# Mutating a nanobody against 8-oxo-dGTP diphosphatase

The target is 8-oxo-dGTP diphosphatase from Planctomycetota: MKPYGLGVKAIINDSHGQILLLRRSAQSKRFAGTWEFPGGKVDAGEAFDAALLREVAEETGLTIALDKVAGATHYEMPEIRLAVLFIEARLEAGEVRLSDEHDDYCWVPPGELAHLDMSEQLHEFIVDYLQRGGRQGV

The starting nanobody, numbered sequentially like the target: QVQLQESGGGLVQAGGSLRLSCAVSGIIFSRRLLYWYRQAPGKQRELVAIINRDGRTVYADSAKGRFTISRDNTKNTVYLQMDNLKPEDTAVYYCNARGDGKGYWGQGTQVTVSS

Folding the sequences together gives this model.
Amino acid sequence: MKPYGLGVKAIINDSHGQILLLRRSAQSKRFAGTWEFPGGKVDAGEAFDAALLREVAEETGLTIALDKVAGATHYEMPEIRLAVLFIEARLEAGEVRLSDEHDDYCWVPPGELAHLDMSEQLHEFIVDYLQRGGRQGV
Amino acid sequence: QVQLQESGGGLVQAGGSLRLSCAVSGIIFSRRLLYWYRQAPGKQRELVAIINRDGRTVYADSAKGRFTISRDNTKNTVYLQMDNLKPEDTAVYYCNARGDGKGYWGQGTQVTVSS
């Protein structure tokens, strides 16, 4: 049976209320060229909040402050079952500097999140998130 | 194999209505999010509406208040009711479903709205 993993994603808000999205590299094994929140898998023995801060720093060079859990989703993939937590965050410092894993970024108003080409799982979260009044603008 | 087949497009005068249908086979329809996109000549394909498996919806600003996405899980069909149509709604409309980082698209149906 395939293992279970934990992923963490940051909904990073700038001072204008816009949210950061990253576009996966065209070379990605899955979901190439689709948009996602910064974040990644939690390593064995790593606290999920530390993992998220590490992943955001690695992927974007940003310093963020975590706020609250906004929701979750689940990916069923051939080699792993991945539960993903979405955590709201504020931008504290830095300018986006991408790793090789992503080839573009954008800051968008919350009402435009669903317009981006994303996985079904991210759209599932976003539809519920916007309707619950997380970040107003749908 | 997964198949999505749009229908219901056509020529309509501004202010008119059309109802698009998309019949879906080859997937577990009730467990999927369903999407409508559109593409006008020379423009990028854009989202029109999303409906999740529980019936919750999101609309593009251009569609909000005029278009209604719905689904019938007994017929494996997703619909787009388009009211108060405008010339800028002229496009090929596509239904879409996704899984495992892959998209499944229909062939599209042409909607033309005359002045």

Every structure and outcome here is a computed prediction, with no binding measurements behind it.

## The helical face and its rim

If a candidate with the nanobody mutations Ile50Phe and Gly101Ala were built, would it be expected to outbind the starting design, our first baseline? Probably not; it falls far short. In the baseline, CDR2's Ile50 rests against the target's His123, and CDR3's Gly101 grazes the target's Phe31. The candidate finds no reliable pose, and neither mutation can be singled out.

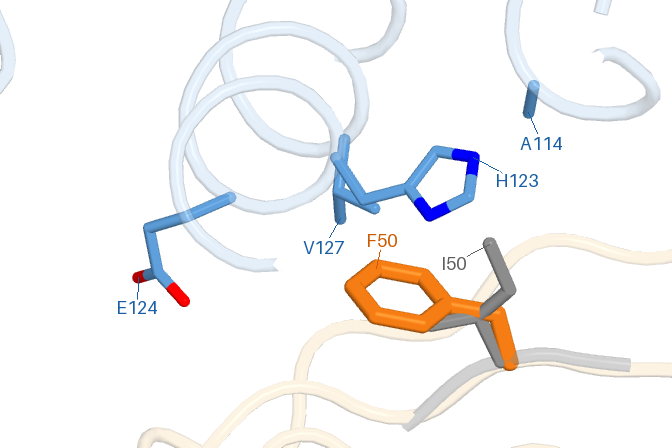
Ile50Phe is overlaid on the baseline pose near target His123 and Val127, with the old side chain gray, the new one orange and target residues blue. Only one of the repeated predictions is pictured each time, with dashes for its possible hydrogen bonds; the text counts only contacts that most of the models share.

Are Arg31Leu and Val58Tyr together predicted to harm or help the complex? They harm it greatly. CDR1's Arg31 only brushes the target's Glu120, while CDR2's Val58 lies against the target's Val127. With no dependable placement for the candidate, the contacts cannot show which mutation is responsible.

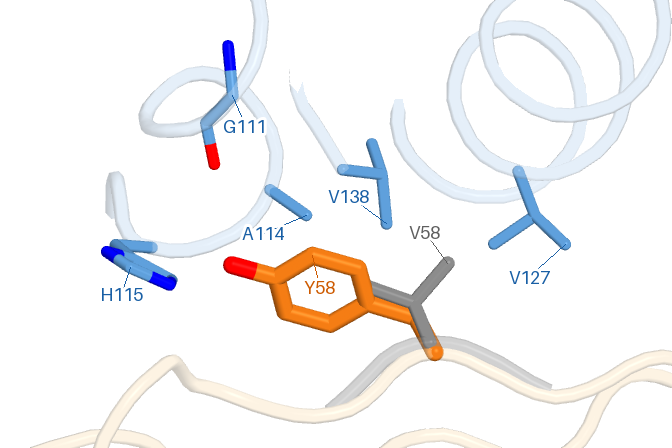
Val58Tyr is overlaid on the baseline pose near target Ala114, His115 and Val127.

How does Leu33Phe change predicted binding? It erodes it severely. CDR1's Leu33 nestles against the target's Glu120, His123 and Glu124, and its backbone hydrogen-bonds to Glu120. The candidate has no convincing pose, which suggests that a rigid ring is too bulky here.

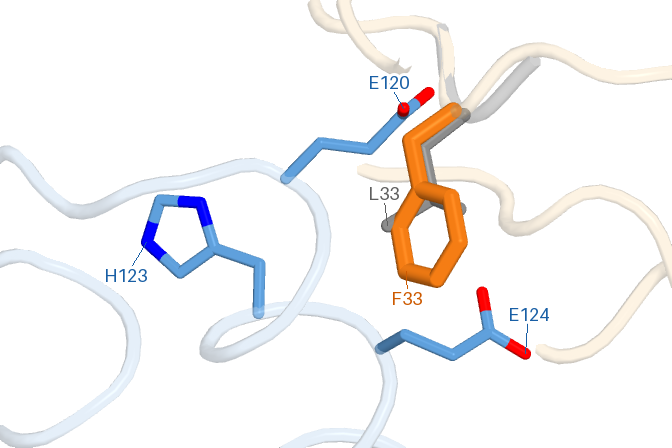
Leu33Phe is overlaid on the baseline pose beside target Glu120, His123 and Glu124.

Would a candidate carrying Arg31Glu and Gly101Glu be expected to beat the baseline? Most likely, by a wide margin, and it becomes the new baseline. Nanobody position 31 still just skims the target's Glu120, but Glu101 now leans on the target's Arg30. An acid plausibly suits that basic loop, though the mutations are not tested separately. The gain comes despite the nanobody's Asp54 approaching the like-charged target Glu124.

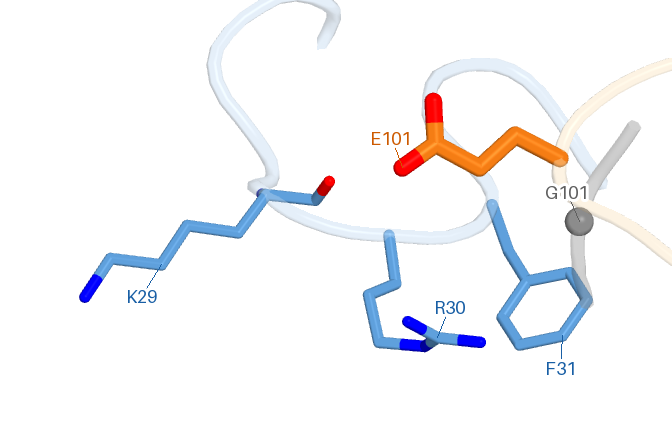
Gly101Glu is shown beside target Lys29, Arg30 and Phe31.

## Around the target's Asp117 and Glu120

Is the combination of Arg32Gln, Leu33Ile, Tyr35Gly and Arg98Lys modelled as harmful or helpful? Very harmful. Besides Leu33, it alters CDR1's Arg32, salt-bridged to the target's Glu120; Tyr35, hydrogen-bonded to the target's His123; and CDR3's Arg98, paired with the target's Asp117. No clear pose emerges, perhaps because so many anchors change at once.

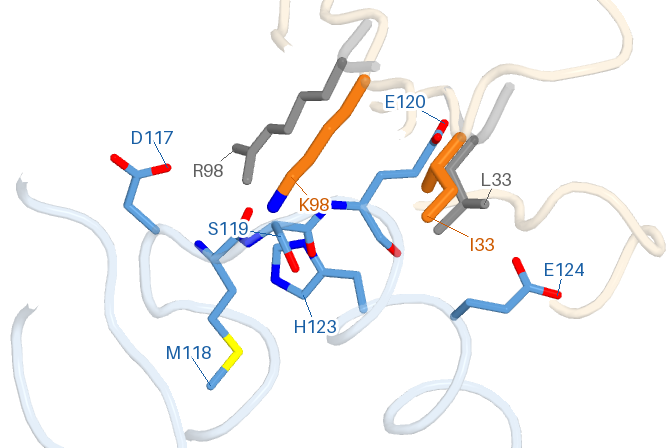
Arg98Lys and Leu33Ile are overlaid on the baseline pose near target Asp117, Glu120 and His123.

What does Arg98Phe alone do to computed binding? It weakens it sharply. Arg98 forms a salt bridge with the target's Asp117 and a hydrogen bond to the backbone of the target's Met118. Phenylalanine can make neither, and instead sits against the target's Glu120. Nonpolar contact appears to be a poor substitute for these polar bonds.

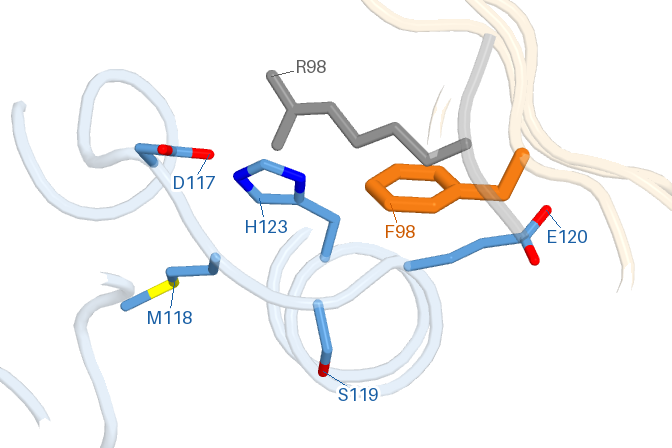
Arg98Phe is shown near target Asp117, Met118 and Glu120.

Assuming the Gly103Lys candidate were made, should we expect it to outbind the baseline? Most likely, yes, so the mutation is carried forward. CDR3's Gly103 has no lasting contact with the target, whereas lysine reaches the target's Asp117 and forms a salt bridge. That acid seems to welcome a second positive partner alongside the nanobody's Arg98.

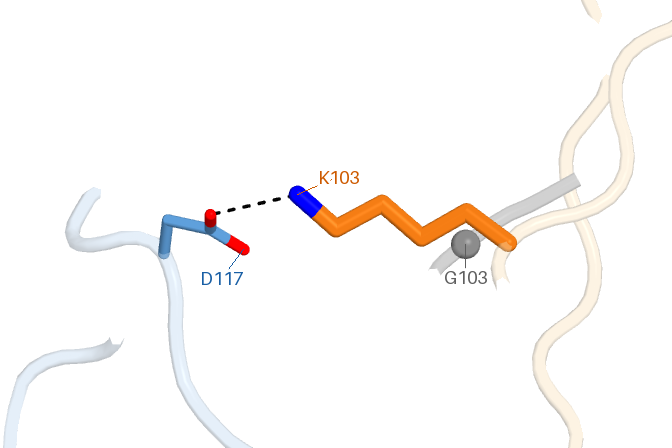
Gly103Lys is shown with target Asp117.

## The target's Asp128 and its neighbors

Is Arg56Asn predicted to hurt or help? Neither; it is roughly neutral and is not kept. CDR2's Arg56 salt-bridges to the target's Asp128, while asparagine hydrogen-bonds to it, and both touch the target's Gln131. The nanobody's Asn52 also settles against the target's Glu124. A neutral polar partner apparently serves Asp128 about as well as a charged one.

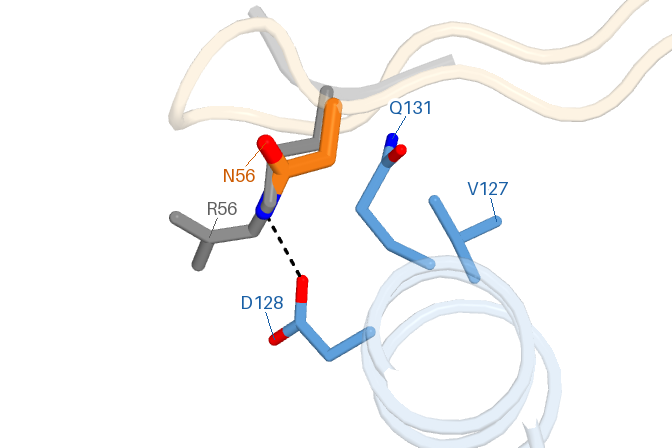
Arg56Asn is shown beside target Val127, Asp128 and Gln131.

How do Glu31Leu, Leu33Val, Arg56Asn and Lys103Asn together affect modelled binding? They reduce it, and the baseline stays. Leu31 remains peripheral, Val33 keeps the backbone bond to the target's Glu120 but no longer reaches the target's His123, and Asn56 behaves as before. Asn103 gives up the salt bridge to the target's Asp117. That is a plausible cause, given the earlier benefit of lysine, but other contacts shift too.

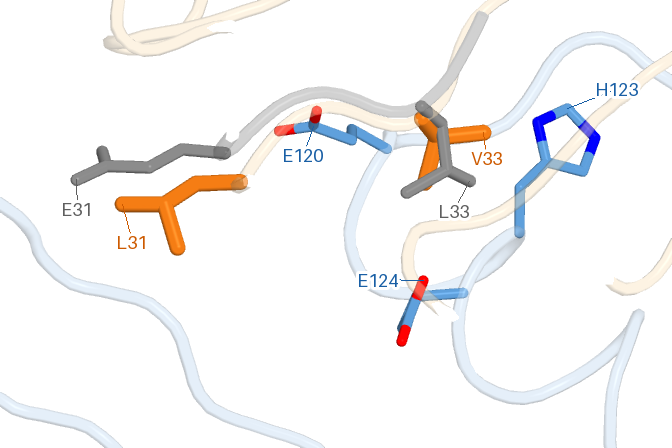
Leu33Val and Glu31Leu are shown near target Glu120, His123 and Glu124.

Would a candidate with Asp54Lys be expected to surpass the baseline? Probably not; they come out about even, and the baseline is unchanged. CDR2's Asp54 has no persistent target contact, while lysine forms a salt bridge with the target's Asp128. The contacts do not explain why this brings no gain, though exposed ion pairs often barely repay the cost of shedding water.

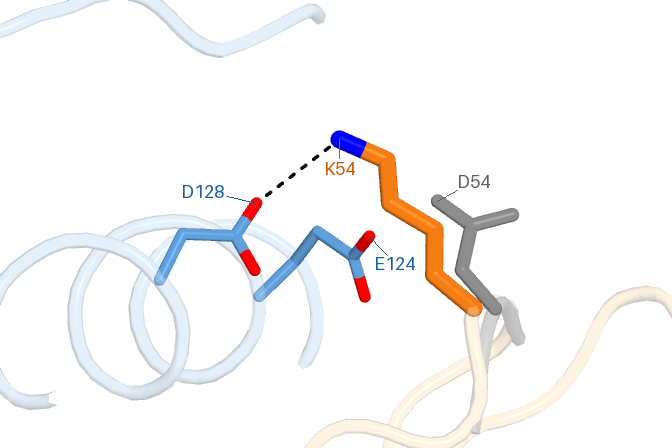
Asp54Lys is shown near target Glu124 and Asp128.

## CDR1 and CDR2 along the helix

Are Arg32His, Tyr35Phe, Thr57Ser and Val58Ile collectively predicted to be harmful or helpful? Strongly harmful. His32 loses the salt bridge to the target's Glu120, and Phe35 still touches the target's His123 but lacks the hydroxyl that bonded to it. In CDR2, Ser57 drops the backbone hydrogen bond to the target's Gln131, while Ile58 preserves contact with the target's Val127 and Leu130. The backbone bond from the nanobody's Leu33 also disappears. New hydrogen bonds from CDR3 seem unable to offset these combined losses.

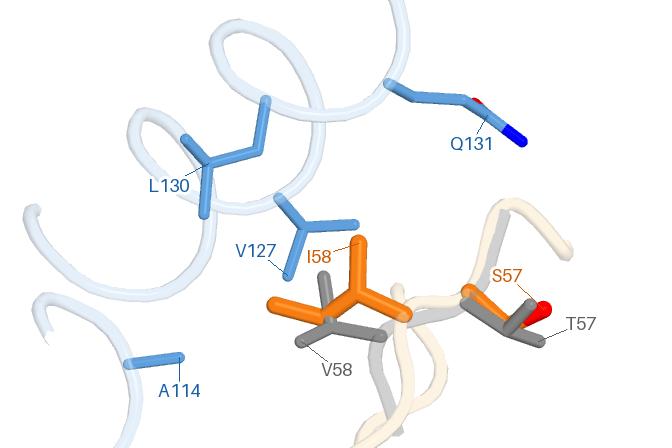
Val58Ile and Thr57Ser are shown near target Val127, Leu130 and Gln131.

What happens to predicted binding with Leu33Arg? It drops steeply. Arginine might seem a natural partner for the target's Glu120 and Glu124, which flank the baseline's Leu33, yet the candidate has no trustworthy pose. As with phenylalanine, the likely problem is a side chain too large for the site.

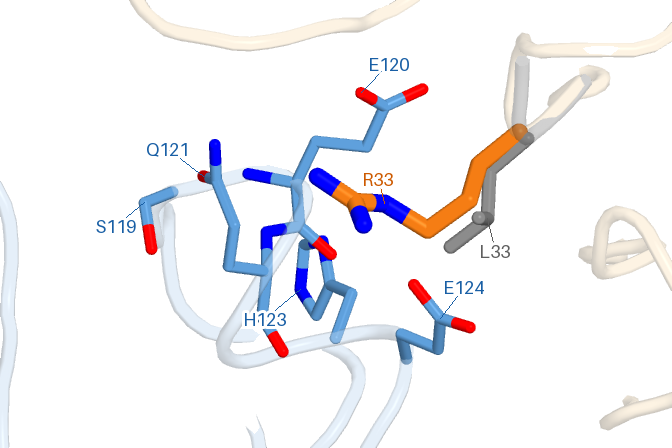
Leu33Arg is overlaid on the baseline pose among target Glu120, His123 and Glu124.

If Arg32Ser, Tyr35Asp, Arg53His and Arg56Leu were built into one candidate, would it be expected to beat the baseline? Probably not; it trails badly and lacks a credible pose. The three arginines pair with the target's Glu120, Glu124 and Asp128, respectively. Removing them while swapping Tyr35 for an acid probably leaves the nanobody poorly matched to this negative surface, though no single mutation can be blamed.

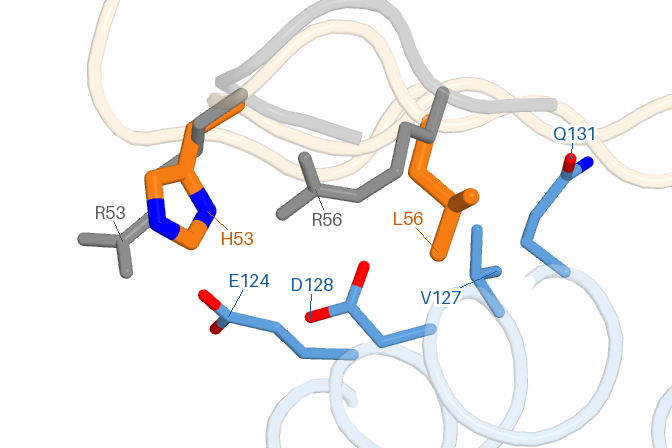
Arg56Leu and Arg53His are overlaid on the baseline pose near target Glu124, Asp128 and Gln131.

Do Leu33Val, Arg53Ser, Asp54Lys and Val58Phe together harm or help the modelled complex? They help, and this candidate becomes the baseline. Val33 retains the backbone bond to the target's Glu120. Ser53 trades a salt bridge for backbone and side-chain hydrogen bonds with the target's Glu124, which the nanobody's Asn52 also engages and Lys54 only grazes. Phe58 keeps valine's contacts with the target's Val127 and Leu130 and extends to Ala114, His115 and Gln136. Fuller coverage of this partly hydrophobic patch may contribute, but the credit belongs to the set.

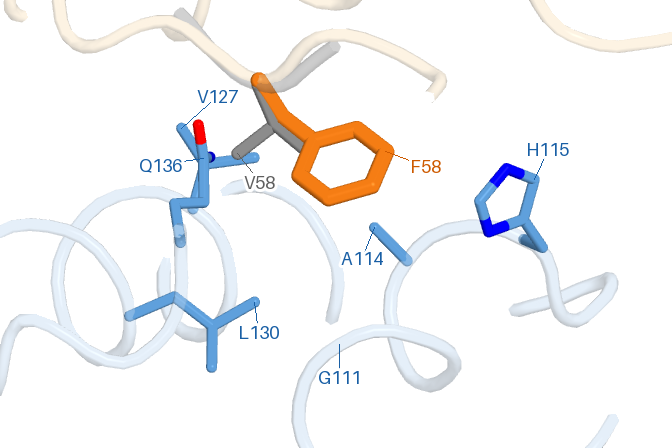
Val58Phe is shown among target Ala114, His115, Val127, Leu130 and Gln136.

How does Glu31His alter expected binding? It leaves it essentially as is, and Glu31 stays. Both side chains make only glancing contact with the target's Glu120, so this position probably contributes little directly.

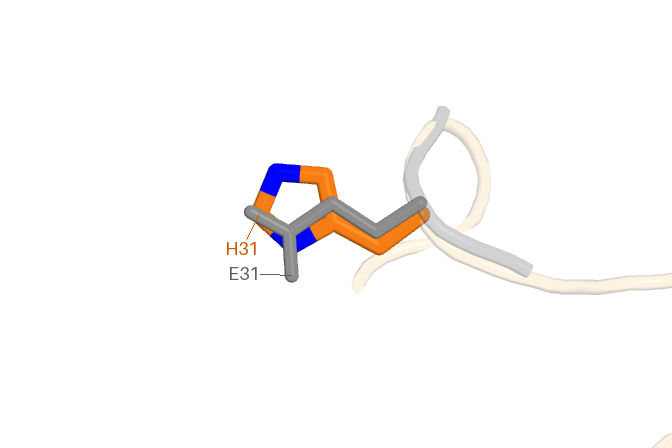
Glu31His is shown with no target residue close enough to be drawn.

## What the target wants from a binder

The best design carries Arg31Glu, Leu33Val, Arg53Ser, Asp54Lys, Val58Phe, Gly101Glu and Gly103Lys. It has a confidently modelled interface and is predicted to bind far better than the starting nanobody.

Its sequence is: QVQLQESGGGLVQAGGSLRLSCAVSGIIFSERVLYWYRQAPGKQRELVAIINSKGRTFYADSAKGRFTISRDNTKNTVYLQMDNLKPEDTAVYYCNARGDEKKYWGQGTQVTVSS

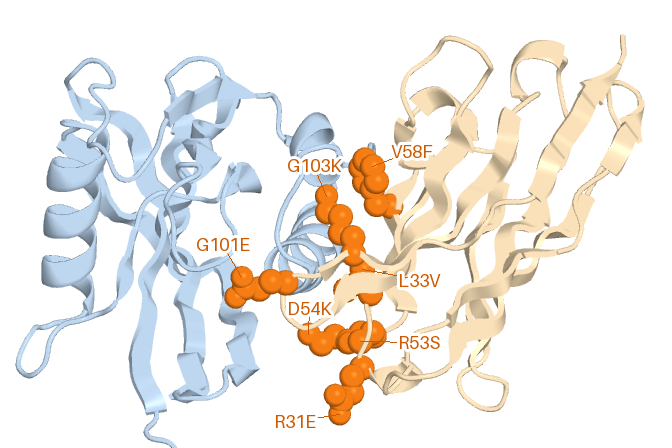
The final complex is shown with the target pale blue, the nanobody pale orange and the side chains that differ from the start as orange spheres.

The predictions favor positive partners for the target's Asp117, supplied by Arg98 and Lys103, each supported by a single mutation. They also favor a modest aliphatic side chain, leucine or valine, at nanobody position 33.

With less certainty, since the evidence comes from combined mutations, they favor Arg32 against the target's Glu120, Tyr35 and Ile50 against its His123, and hydrogen-bonding Asn52 and Ser53 beside its Glu124. The same caution applies to Phe58 over the target's Val127 patch and to Glu101, which in the final model salt-bridges to the target's Arg30. Nanobody positions 31, 54 and 56 tolerate the polar swaps tried singly.

The predictions disfavor large side chains at nanobody position 33, phenylalanine in place of Arg98, and removing several polar anchors at once. Tyrosine at 58 fares badly in its only pairing, so it should not be assumed to match phenylalanine.